# Minibinder mutations at the surface of a DUF4259 protein

The target is a DUF4259 domain-containing protein from Paenibacillaceae, possibly a single domain of it. The site is a mostly helical surface of mixed hydrophobic, polar and charged residues.

Target sequence: MGIWGAGIMDDDLALDMKSEFDEIMMEERDVVRATETVLEVFDDSLEDEDEGTVVILTLAYLQAQAGNLLELIARRA

Starting minibinder, 68 residues: SESERRAVMKIILSALGHYRDRVLNGDASESKKEEIERLYEEAKQLLKEGDFERFIEVLMRLFELFFQ

The predicted pose of the binder on its target:
């Protein structure tokens, strides 16, 4: 129940996203791949007006926690 | 690249705006709503300045407020 789940993480969607993202990071060490996979897996939620906001914010949080993702995205350009 | 960082930050900022609206219409305390407004405006300014590291810091602070 940490601070991550106090509001939005009462939502199973955010917890499922975190689990999927973290699993890929542990197995592949590929933040870009983890991001792409999460977007594919949670595509229906992303299209929903309310859940889509949860998807984007959860993904941004996970990328920011990784620290390297924003810089990796910058280097891809 | 700077342009990719800016594009990603614009997408994040758009989502922050939508969630900010949800929180403002909800039960959060007035002091929490005021801090969210302040930080949201700061994030907008930091994106304009291209200060992506400070933008991330503000984003993490907003997450703490959104998910308390």
């Amino acid at each position: 129940m940490g601070i991550w789940g106090a509001g939005i993480m009462d939502d199973d969607l955010a917890l499922d996203m975190k689990s999927e993202f973290d699993e890929i990071m542990m197995e592949e060490r590929d933040v870009v791949r983890a991001t792409e996979t999460v977007l594919e897996v949670f595509d229906d939620s992303l299209e929903d007006e309310d859940e889509g906001t949860v998807v984007i914010l959860t993904l941004a949080y996970l990328q920011a926690q990784a620290g390297n993702l924003l810089e990796l995205i910058a280097r891809r350009a | 690249s700077e342009s990719e960082r800016r594009a990603v930050m614009k997408i994040i900022l758009s989502a922050l705006g939508h969630y900010r609206d949800r929180v403002l219409n909800g039960d959060a305390s007035e002091s929490k709503k005021e801090e969210i407004e302040r930080l949201y405006e700061e994030a907008k300014q930091l994106l304009k300045e291209g200060d992506f590291e400070r933008f991330i810091e503000v984003l993490m602070r907003l997450f703490e407020l959104f998910f308390q």

All structures and binding outcomes here come from computation, not experiment. Each trial mutates the baseline, the best binder so far. Target residues are labelled as such, and all others are the binder's.

## Trial 1: S1T, M9H and F67L

Ser1 lies in a loop, Met9 in helix 1 and Phe67 in helix 3. None has assignable contacts, since the starting design has no reliable placement on the target. Together, the mutations reduce predicted binding. The placement remains uncertain, so contacts offer no explanation, and the baseline stands.

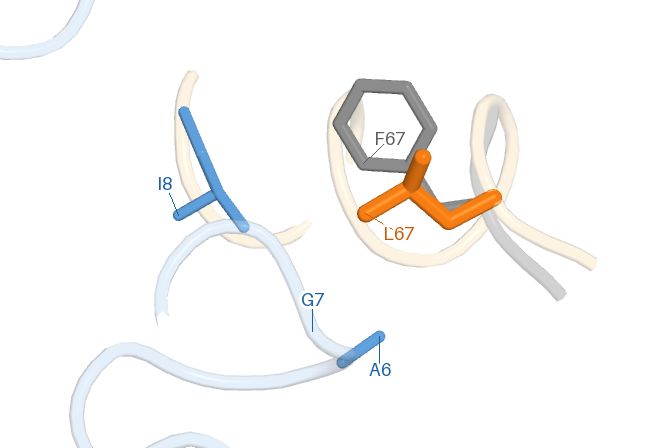
F67L near target Ala6, Gly7 and Ile8, with the starting binder laid onto the variant's pose (in close-ups, old side chains are gray, new ones orange and target residues blue). The close-ups each come from a single predicted structure, whose polar contacts are dashed; the description keeps to bonds found in a majority of the models.

## Trial 2: L59F

Leu59, in helix 3, likewise has no assignable partner. Predicted affinity for the L59F variant rises sharply. The binder now adopts a defined pose, with Phe59 against target Ala60 and Tyr61. The broader aromatic side chain probably covers this hydrophobic patch better than leucine. L59F enters the baseline.

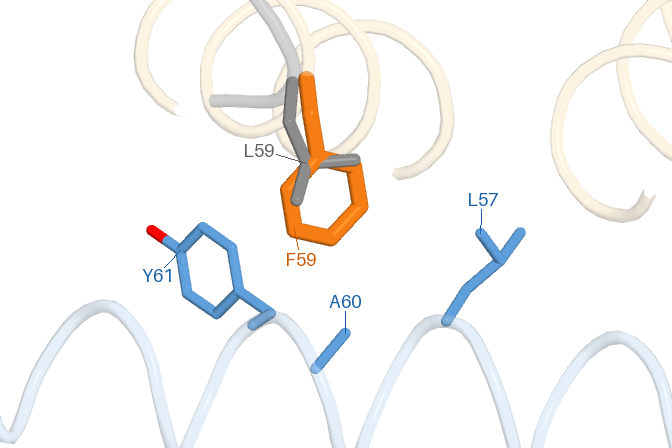
L59F beside target Leu57, Ala60 and Tyr61.

## Trial 3: F63Y and F67M

In helix 3, Phe63 contacts target Ile3, Trp4, Leu57, Thr58 and Tyr61, while Phe67 meets target Ile3, Met9 and Ala14. The variant looks like a better binder than the baseline in the model.

Tyr63 lies against target Met9, Leu57, Thr58 and Tyr61 and hydrogen-bonds to that threonine. Met67 meets target Met9, Asp11 and Ala14. The pose shifts, separating Ala15 from target Ile56 and His18 from target Asp50. The added hydroxyl may help by supplying a polar anchor, though neither mutation is isolated. Both are carried forward.

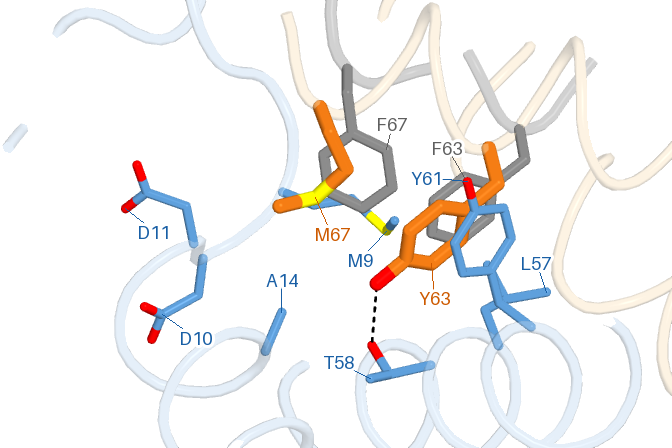
F63Y and F67M with target Met9, Ala14, Leu57, Thr58 and Tyr61.

## Trial 4: F59L, Y63N and E64T

Phe59 covers target Leu57, Ala60 and Tyr61, Tyr63 bonds to target Thr58, and Glu64 both packs against and hydrogen-bonds to target Tyr61. For this combination, predicted binding falls steeply. No reliable pose remains, plausibly because the smaller side chains dismantle the packing around target Tyr61. The baseline is retained.

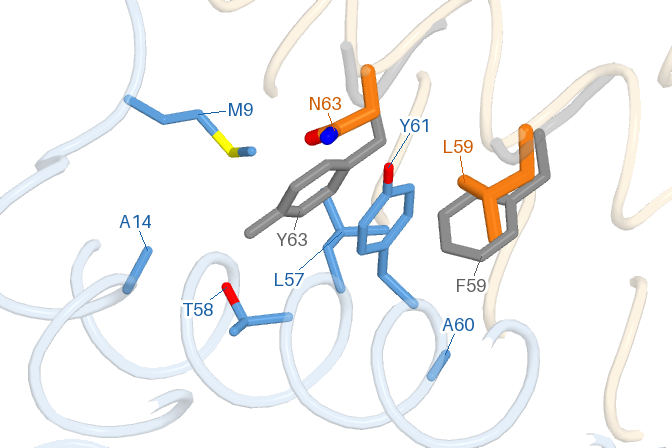
Y63N and F59L near target Leu57, Thr58, Ala60 and Tyr61, with the variant laid onto the baseline pose.

## Trial 5: I11E

Ile11, in helix 1, only grazes target Ile56. I11E leaves predicted binding essentially as it was. Glu11 brushes target Ile56 and Arg75 without forming a salt bridge, and Arg5 gains contact with target Leu70. The position seems too peripheral in this pose to matter much, and the mutation is set aside.

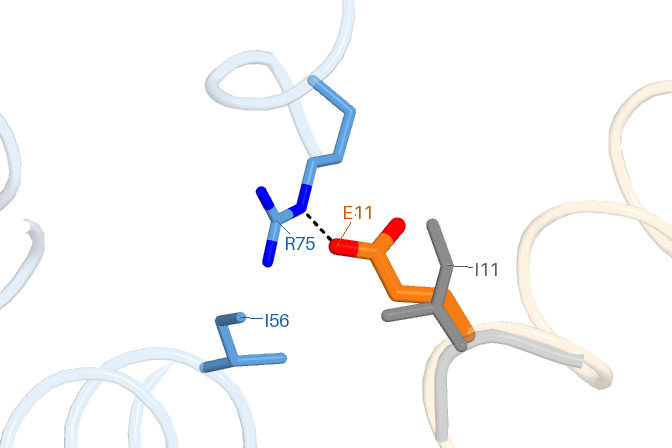
I11E near target Ile56 and Arg75.

## Trial 6: E4L and R5N

Glu4 and Arg5, early in helix 1, make only marginal contact with target Ile73. Predicted affinity stays about the same. Leu4 settles against target Ala74 and Asn5 skims target Leu70, but such small contacts at the rim apparently add little. Neither mutation is kept.

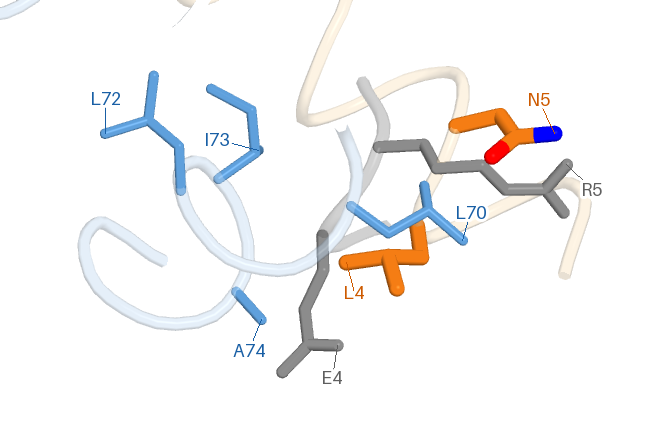
E4L and R5N near target Leu70, Ile73 and Ala74.

## Trial 7: R5K and Y63L

Arg5 grazes target Ile73, whereas Tyr63 packs around its hydrogen bond to target Thr58. The modelled variant looks like a much worse binder than the baseline.

Lys5 has no stable partner, and Leu63 retains only target Leu57 and Tyr61. In the shifted pose, Glu64 leaves target Tyr61 and Phe59 leaves target Leu57, while Ile11 and Ala15 gain target Ile73 and Ile56, respectively. Losing the ring and hydroxyl at position 63 is the likelier cause. The baseline stands.

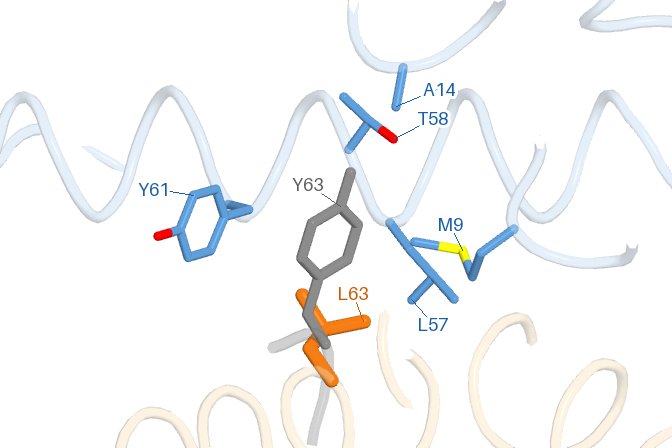
Y63L with target Met9, Leu57, Thr58 and Tyr61.

## Trial 8: R5K, L16Y and Y19F

In helix 1, Arg5 skims target Ile73, Leu16 rests on target Leu57, and Tyr19 contacts target Ile8, Met9, Thr53 and Leu57. With these mutations, predicted binding goes down.

Lys5 brushes target Leu70, Tyr16 keeps target Leu57, and Phe19 now meets target Trp4, Asp50 and Thr53. His18 gains a hydrogen bond to target Asp50, but Phe59, Tyr63 and Met67 each lose packing. The altered helix 1 may displace helix 3, and the variant is dropped.

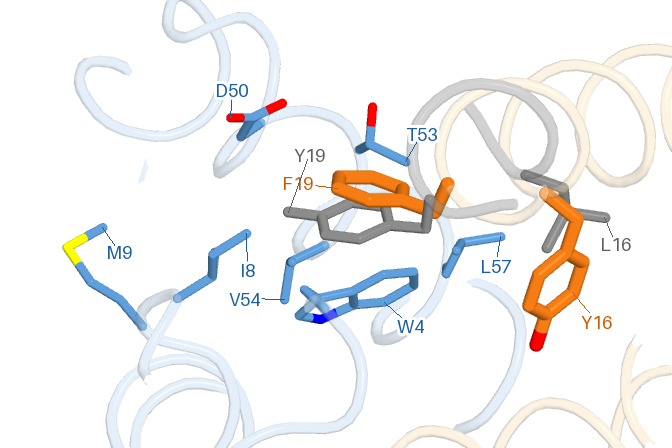
Y19F and L16Y with target Trp4, Ile8, Met9, Asp50, Thr53 and Leu57.

## Trial 9: R5M and M67N

Arg5 lightly touches target Ile73, and Met67 lies against target Met9, Asp11 and Ala14. The mutations leave predicted binding about where it was.

Met5 finds no lasting partner, while Asn67 contacts target Ile8 and Met9 and hydrogen-bonds to the latter's backbone. As the pose moves, gains such as Ala15 on target Ile56 seem to balance losses such as Phe52 from target Leu69. The baseline is unchanged.

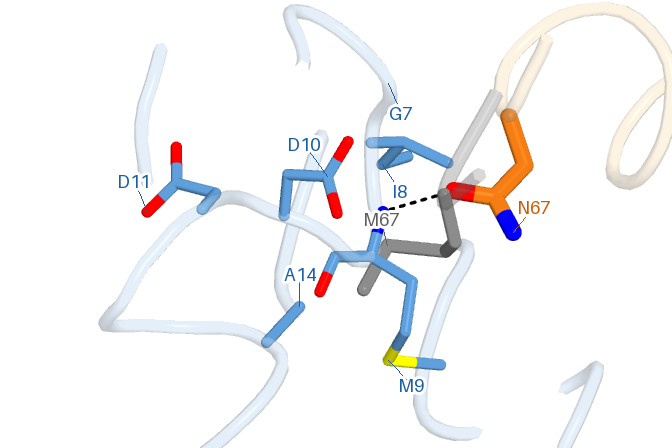
M67N with target Ile8, Met9, Asp11 and Ala14.

## Trial 10: L16Y

Leu16 packs against target Leu57. Predicted affinity for the L16Y variant goes down. Tyr16 makes only slight contact with that leucine, suggesting that the large ring fits poorly here. It may also have contributed to the decline in trial 8. Leu16 stays.

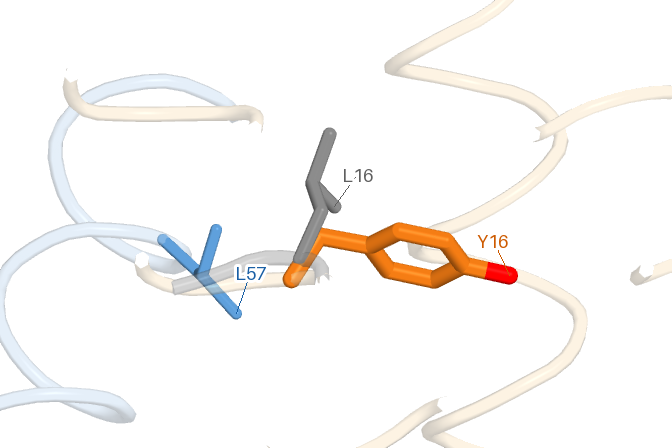
L16Y beside target Leu57.

## Trial 11: I11E, H18R and M67F

Ile11 grazes target Ile56, His18 rests on target Thr53, and Met67 contacts target Met9, Asp11 and Ala14. In the model, the variant looks like a better binder than the baseline.

Glu11 forms a salt bridge with target Arg76, Arg18 hydrogen-bonds to target Thr53, and the restored Phe67 meets target Val54 and Leu57. The pose shifts so that Tyr19 and Tyr63 leave target Met9, while target Asp10 gains a hydrogen bond from Tyr19 and a salt bridge with Arg22. This polar network probably underlies the gain. Because I11E alone was neutral, any benefit from it seems to depend on the new pose. All three mutations are carried forward.

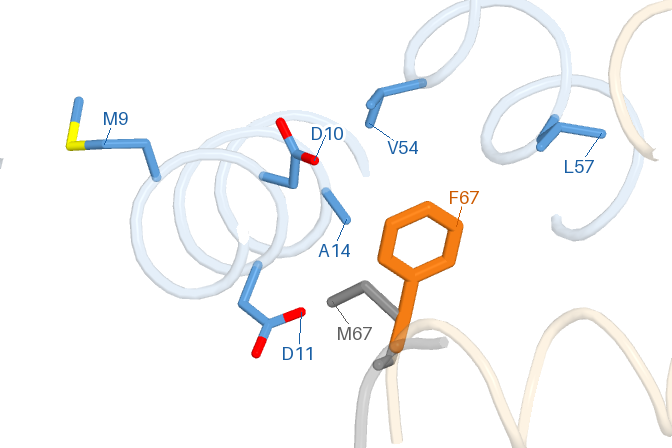
M67F with target Met9, Asp11, Ala14, Val54 and Leu57.

## Trial 12: E11M, F59L and Y63F

Glu11 pairs with target Arg76, Phe59 covers target Leu57, Ala60 and Tyr61, and Tyr63 bonds to target Thr58. For this set, predicted binding drops sharply.

Met11 contacts target Ile56, Leu59 merely brushes target Leu69, and Phe63 packs on target Leu57, Ala60 and Tyr61 without a hydrogen bond. The shifted pose also breaks the bonds from Arg18 and Tyr19 to target Thr53 and Asp10. Polar and hydrophobic losses probably compound, and the baseline is retained.

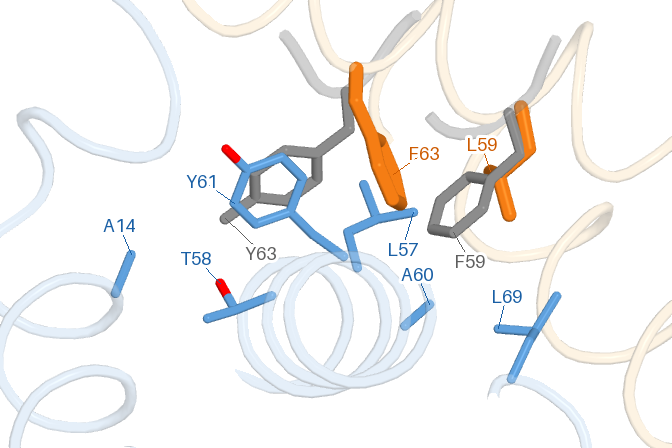
Y63F and F59L with target Leu57, Thr58, Ala60, Tyr61 and Leu69.

## Trial 13: R5I and L16I

Arg5 has no persistent contact in this baseline, and Leu16 lies on target Leu57. The pair leaves predicted binding roughly as it was. Ile5 and Val8 meet target Ile73, and Phe66 packs on target Leu57 as Ile16 draws away from it. These small changes may cancel, and neither mutation is kept.

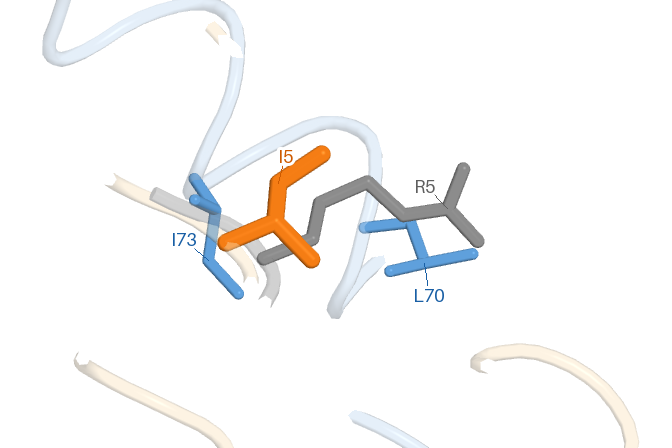
R5I near target Leu70 and Ile73.

## Trial 14: F59V, Y63I and Q68F

Phe59 and Tyr63 both pack on target Leu57 and Tyr61, and the terminal Gln68 just reaches that tyrosine. Predicted affinity stays about the same.

Val59 loses steady contact, and Ile63 keeps target Leu57 and Tyr61 but has no hydrogen bond. Phe68, however, spreads across target Ala14, Leu15, Lys18 and Tyr61, while Phe66 and Phe67 gain target Leu57 and Ala14, respectively. This new aromatic packing may compensate for the rings removed. The baseline stands.

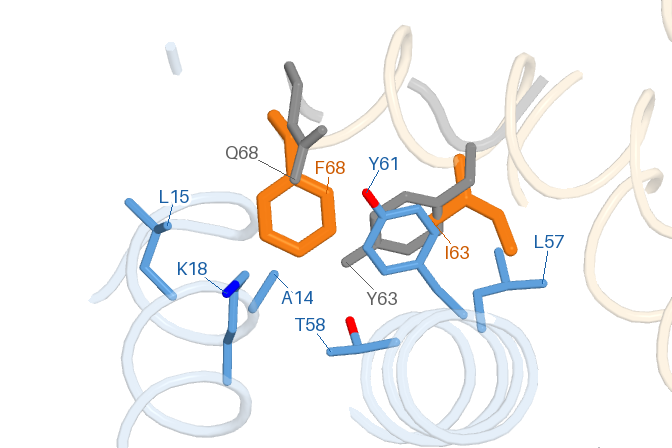
Y63I and Q68F with target Ala14, Leu15, Lys18, Leu57, Thr58 and Tyr61.

## Trial 15: L16I

Leu16 again starts against target Leu57. The modelled L16I variant looks like neither a better nor a worse binder than the baseline. Ile16 touches that leucine only lightly, and Phe66 packs against it instead. Since Tyr16 also loosened this contact, isoleucine may be tolerated for its leucine-like size or through Phe66. The mutation is not adopted.

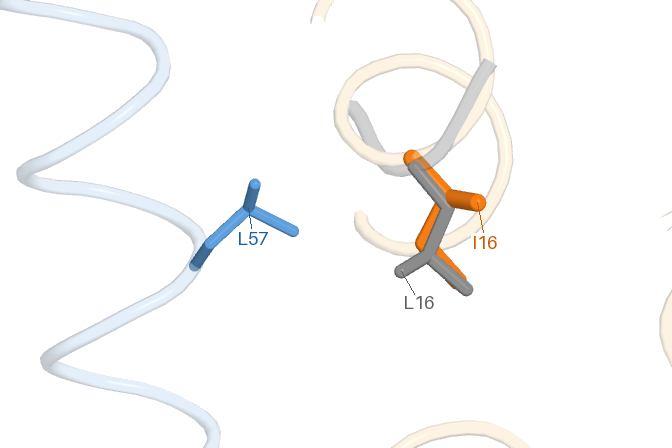
L16I beside target Leu57.

## Trial 16: E11N, L16Q and F66M

Glu11 pairs with target Arg76, Leu16 rests on target Leu57, and Phe66 skims target Asp11 and Leu57. With these mutations, predicted binding goes down.

The pose shifts, Asn11 only grazes target Ala74, and Met66 has no steady partner. Gln16 still meets target Leu57, placing a polar group by a hydrophobic one. That mismatch and the lost salt bridge are both plausible causes. The variant is dropped.

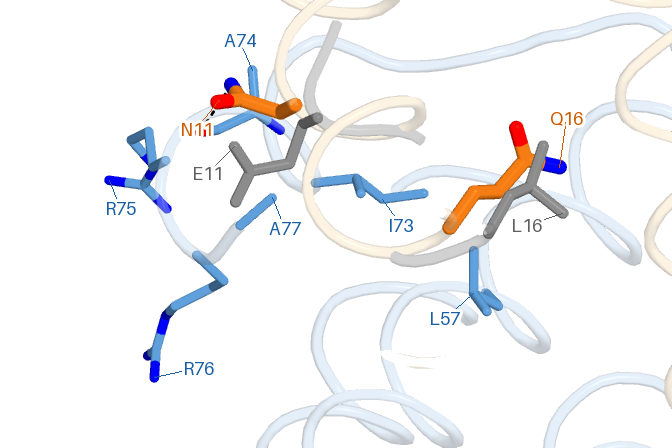
E11N and L16Q with target Leu57, Ala74 and Arg76.

## Final design

The best design is that of trial 11, which differs from the start by I11E, H18R, L59F and F63Y. It has a confidently modelled interface and far better predicted binding than the start.

Final sequence: SESERRAVMKEILSALGRYRDRVLNGDASESKKEEIERLYEEAKQLLKEGDFERFIEVFMRLYELFFQ

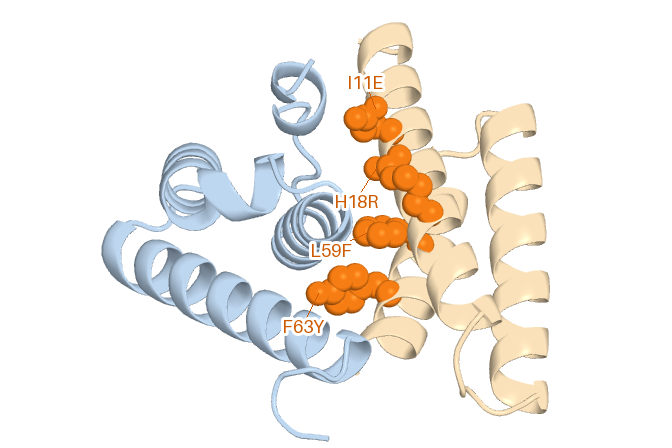
The final complex, with the target pale blue, the binder pale orange and side chains that differ from the start as orange spheres.

## What the target wants from a binder

The predictions favor aromatic coverage of target Leu57, Ala60 and Tyr61 from helix 3. Phe59 has the clearest individual support, and Tyr63 adds a hydrogen bond to target Thr58. Met60 and Glu64 flank target Tyr61, and Phe67 covers target Val54 and Leu57. Further nonpolar packing joins Ile12 to target Ala60, Ala15 to target Ile56 and Leu57, and Val8 and Ile56 to target Leu69.

On helix 1, the predictions favor an aliphatic residue at position 16 and complementary polar groups around it: Glu11 for target Arg76, Arg18 for target Thr53, and Tyr19 and Arg22 for target Asp10. These polar contacts are supported only as a group. Positions 4 and 5 appear to matter little.

The models disfavor tyrosine at position 16, and combinations that remove the Glu11 salt bridge. Shrinking position 59 or 63 accompanies large predicted losses, except in the variant where Phe68 supplies new packing nearby.